Mutating a nanobody against an Escherichia coli transposase family protein

The target is a transposase family protein from Escherichia coli.

Target sequence: MELKKLMEHISIIPDYRQAWKVEHKLSDILLLTICAVISGAEGWEDIEDLGETHLNFLKQYGDFENGIPVHDTIARVVAGAYTLL

Starting nanobody, numbered sequentially like the target: QVQLQESGGGLVQAGGSLRLSCAASGISTSFQILAWYRQTPGKQRERIAIIVFGGPEFYVDSVKGRFTISRDDAKNTMYLQMNSLIPEDTAVYYCNLMEFFISGMLNFWGRGTQVTVSS

All structures and outcomes here are computed predictions, plausible but untested by measurement.

What follows from the nanobody mutation F31G, at a CDR1 ring that rests against target L30?

Prediction: The calculation disfavors it, and the starting design remains the baseline. No reliable binding pose emerges. Glycine probably removes useful hydrophobic surface and loosens the loop.

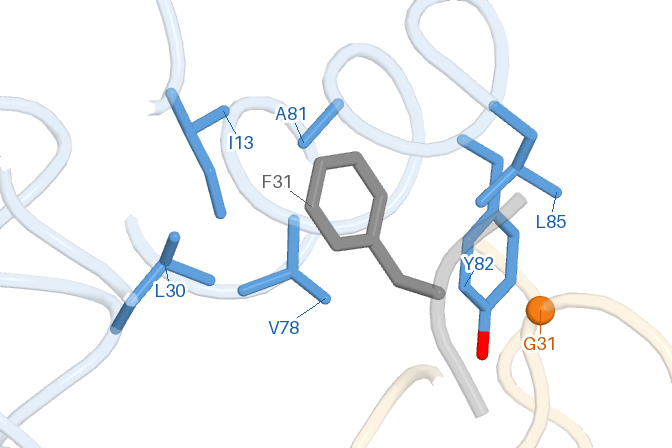
F31G near target L30 and Y82, with the old side chain gray, the new residue orange and target residues blue. These views use one predicted model apiece and draw its polar contacts as dashes; only those that persist from model to model count as bonds in the text.

In CDR3, F100 lies against target T33, V37, W44 and V78. How does F100P fare?

Prediction: It is disfavored, and the binder's placement becomes uncertain. Proline likely cannot cover this largely hydrophobic patch, and it also restricts the backbone.

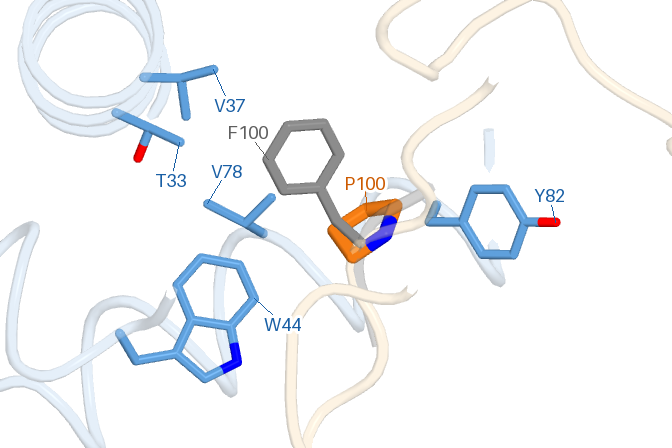
F100P beside target T33, V37, W44 and V78.

Binder F101 and I102 both hydrogen-bond through their backbones to target W44, and I102 also meets target A79. What about F101G with I102P?

Prediction: This pair is disfavored, with no dependable pose. Proline lacks a backbone NH and glycine adds flexibility, so either might disturb those bonds.

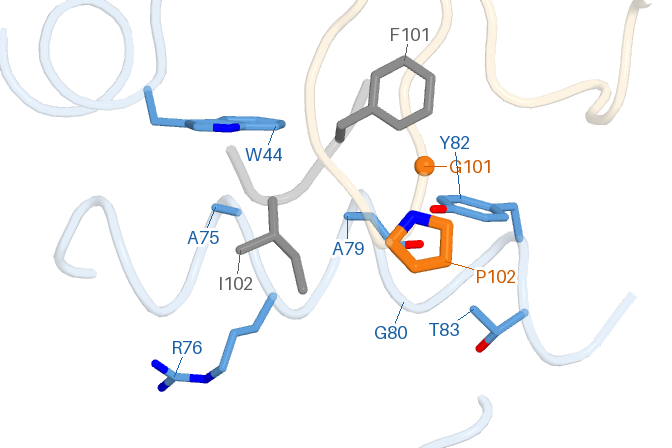
F101G and I102P laid onto the baseline pose, near target W44 and A79.

What if I102E alone places an acid at that position beside target W44 and A79?

Prediction: The calculation favors this variant, which becomes the baseline. E102 trades the old contacts for target A75 and R76, while binder F31 gains target Y82. The negative charge plausibly suits the nearby arginine.

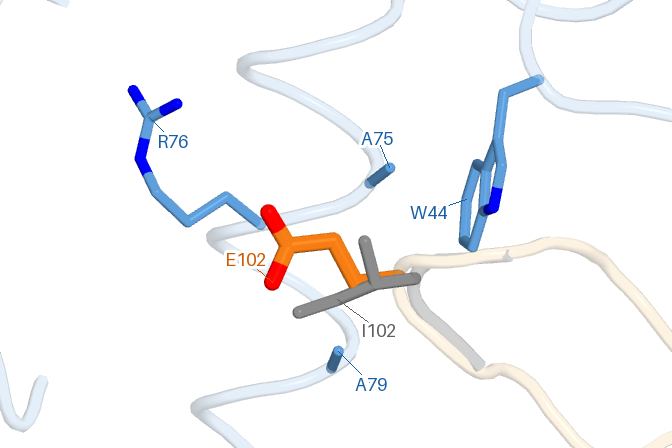
I102E with target W44, A75, R76 and A79.

Binder G55 grazes target H9, F58 meets target I38, and F100 covers its hydrophobic patch and now target Y82. What do G55A, F58L and F100D do together?

Prediction: They are strongly disfavored, and the binder cannot be placed with confidence. Burying aspartate among hydrophobic residues is a likely cost, though this variant does not isolate it.

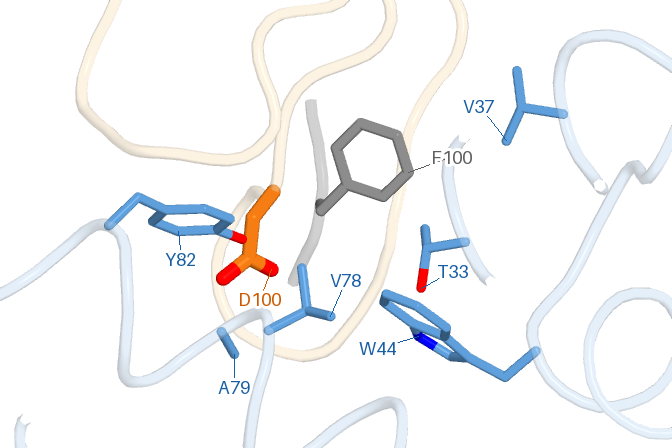
F100D laid onto the baseline pose, among target V37, W44, V78 and Y82.

Consider S30Y, F53S and F100L. Binder S30 brushes target Y82 and L85, F53 leans on target L85, and F100 spans the patch around target W44. Which way does the result go?

Prediction: The variant is disfavored. Y30 and S53 make only glancing contacts, and L100 keeps only target W44. Shrinking the two rings may leave too little hydrophobic contact.

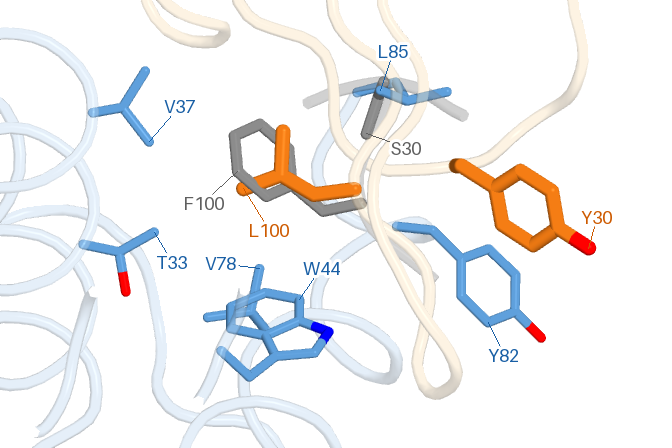
F100L and S30Y with target V37, W44, Y82 and L85.

Binder G54 and G104 lightly touch target H9 and W44, respectively. What happens with G54I and G104H?

Prediction: The calculation strongly disfavors them and finds no trustworthy pose. Branched isoleucine might strain its loop, or histidine might crowd target W44.

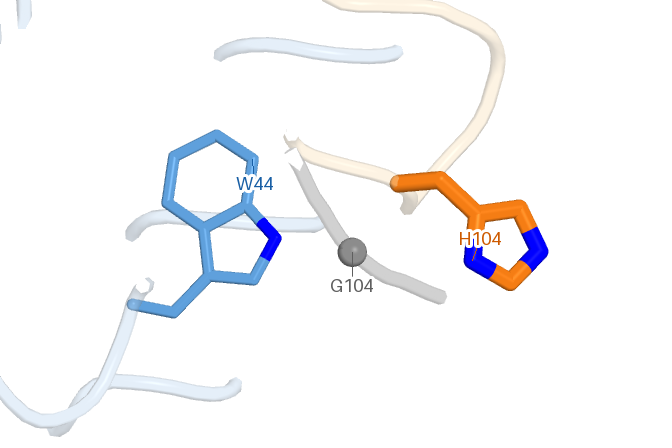
G104H beside target W44.

The backbone of binder F101 bonds to target W44, and E102 lies along target A75 and R76. How do F101L and E102D compare?

Prediction: They are disfavored. L101 preserves the backbone bond, but D102 only skims its target neighbors. Aspartate may be too short despite having the same charge, although the lost ring could also matter.

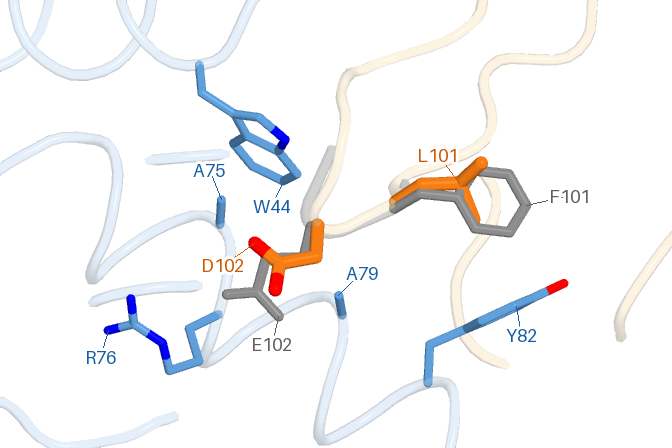
E102D and F101L near target W44, A75 and R76.

Return to the binder glycines that graze target H9 and W44. What is the effect of G54R with G104A?

Prediction: This pair is favored and joins the baseline. R54 has no persistent target contact, and A104 still only brushes target W44, so the contacts do not explain the gain. Neither position has to be glycine.

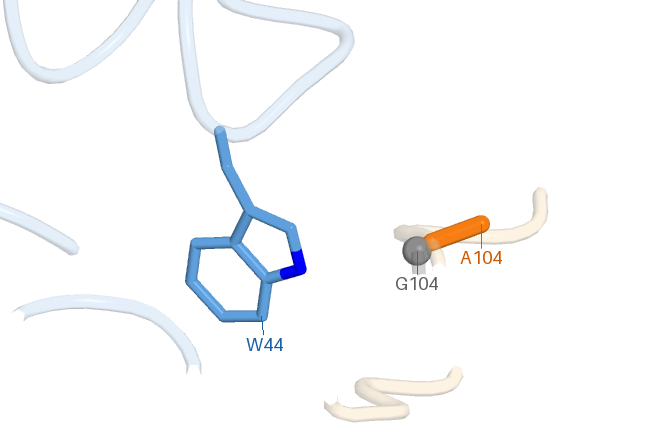
G104A beside target W44.

In CDR2, P56 sits against target K5, L6 and H9. What does P56L change?

Prediction: The calculation is essentially indifferent, so the baseline keeps proline. Leucine meets the same helix residues. Binder F53 gains target H9, I10 and I34, perhaps offset by F100 losing target V78 and S30 losing a hydrogen bond to target Y82.

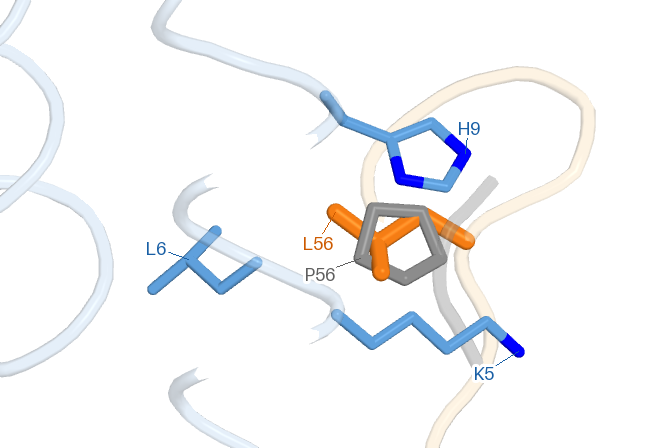
P56L against target K5, L6 and H9.

Suppose P56L, on that same helix, comes with F53I and F58L. Binder F53 currently has no steady partner, while F58 touches target M1, E2 and I38. What results?

Prediction: The combination is favored, and all three mutations carry forward. I53 reaches target H9, L56 retains the helix contacts, and L58 keeps only target E2. Binder R54 gains a backbone bond to target L85, and F31 gains target V78 as F100 loses it. CDR2 may fit better overall, but no single mutation can take the credit.

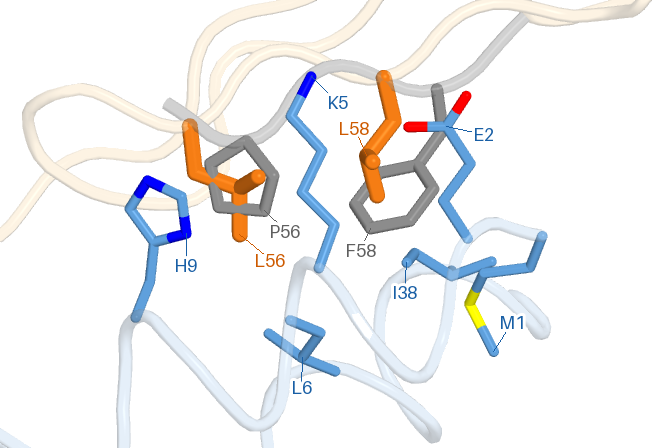
P56L and F58L with target E2, K5, L6, H9 and I38.

Binder V52 contacts target I34, while E102 meets target A75 and now forms a salt bridge with target R76. How do V52M and E102M fare?

Prediction: They are strongly disfavored. M52 still meets target I34, and M102 contacts target W44, R76 and A79, but the salt bridge is gone. Binder I53 and G55 also lose target H9. Both the missing charge and crowding in CDR2 are plausible causes.

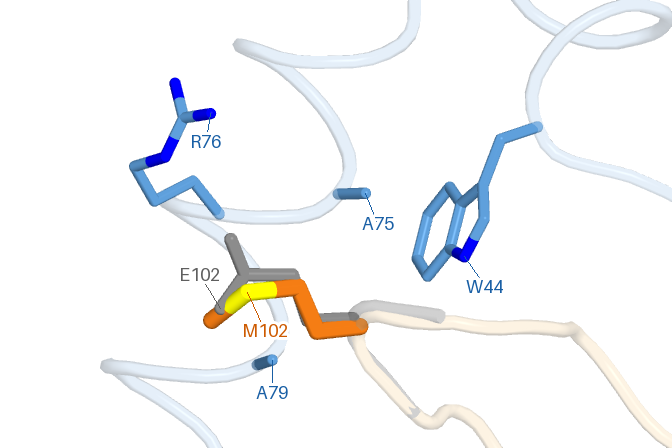
E102M near target W44, R76 and A79.

With binder V52 on target I34 and L56 on target K5, L6 and H9, what comes of V52Y plus L56I?

Prediction: The calculation strongly disfavors this variant, leaving its pose unresolved. Tyrosine may be too large for the valine's space, though isoleucine's branching could contribute.

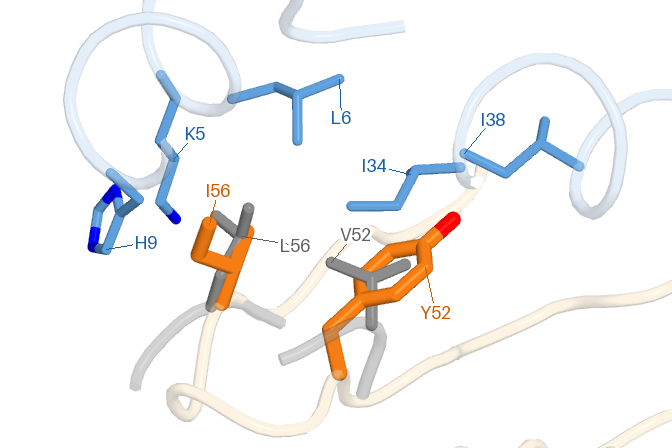
V52Y and L56I laid onto the baseline pose, near target L6, H9 and I34.

Binder R54 shares a backbone-to-backbone hydrogen bond with target L85. What does R54Y do?

Prediction: It is strongly disfavored. Tyrosine settles against target I13 and L85, but binder F31 loses target L85, and I53 and G55 lose target H9. The ring seems to gain contacts at its neighbors' expense.

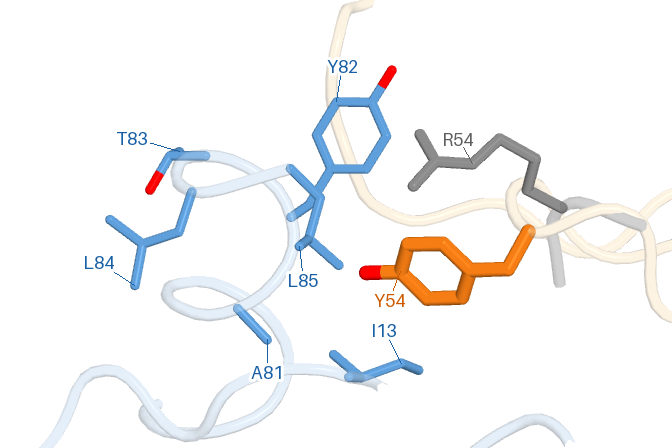
R54Y with target I13 and L85.

Binder M105 nestles against target E42, G43, W44 and I47, near the backbone bond from F101 to target W44. What about F101V with M105K?

Prediction: The pair is strongly disfavored. V101 still bonds to target W44, but K105 retains only target E42, the pose shifts, and binder R47 loses its hydrogen bond to target I38. Lysine probably suits the acid but not the hydrophobic surface beside it.

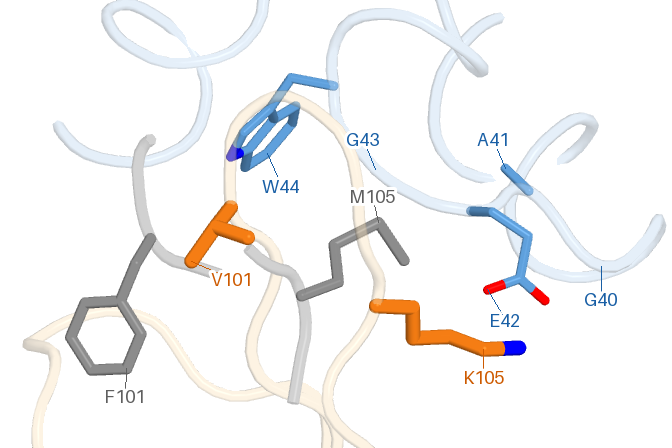
M105K and F101V near target E42, G43 and W44, with the old binder laid onto the new pose.

Binder F31 now touches target V78, Y82 and L85. How does F31L compare?

Prediction: The calculation strongly disfavors it. Leucine keeps target Y82 and L85 but cedes V78 to binder F100, and CDR2 loses its backbone bonds to target H9 and L85. The larger ring may help position the neighboring loop.

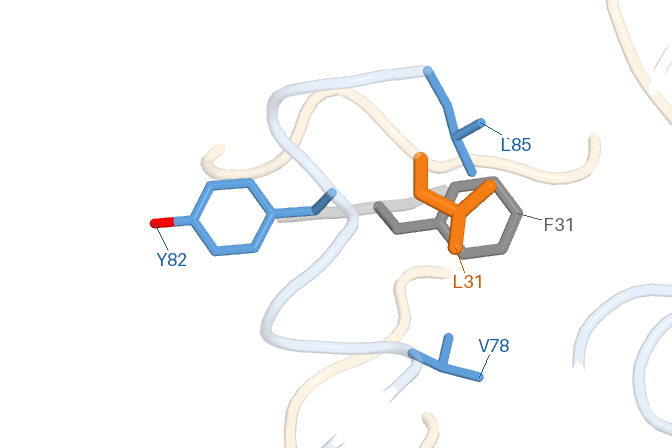
F31L among target V78, Y82 and L85.

The best design carries F53I, G54R, P56L, F58L, I102E and G104A. It is strongly favored over the start, and its interface is predicted with confidence.

Final sequence: QVQLQESGGGLVQAGGSLRLSCAASGISTSFQILAWYRQTPGKQRERIAIIVIRGLELYVDSVKGRFTISRDDAKNTMYLQMNSLIPEDTAVYYCNLMEFFESAMLNFWGRGTQVTVSS

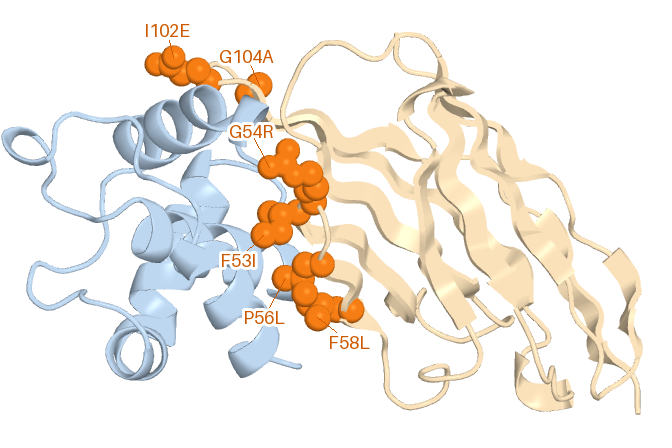
The final complex, with the target pale blue, the binder pale orange and side chains that differ from the start as orange spheres.

Against this target, the predictions favor a hydrophobic interface with well-placed charge. They prefer phenylalanine at binder position 31, against target V78, Y82 and L85, and at 100, against target V37 and W44. Glutamate at 102, facing target R76, is the one gain traced to a single mutation. Combined mutations suggest, less firmly, keeping compact V52 on target I34 and uncharged M105 on target W44 and I47.

The favored design also sets aliphatic I53 and L56 against the target helix bearing H9. The backbones of binder R54, G55, E57 and F101 bond to target L85, H9, K5 and W44, respectively. From the framework, R47 bonds to target I38 and K64 pairs with target E2.

The predictions argue against shrinking the rings at binder positions 31 and 100, or placing tyrosine at 54. They also disfavor variants with proline at 100 or 102, charge at 100 or 105, or bulky residues at 52 or 104, though most of these are seen only alongside other mutations.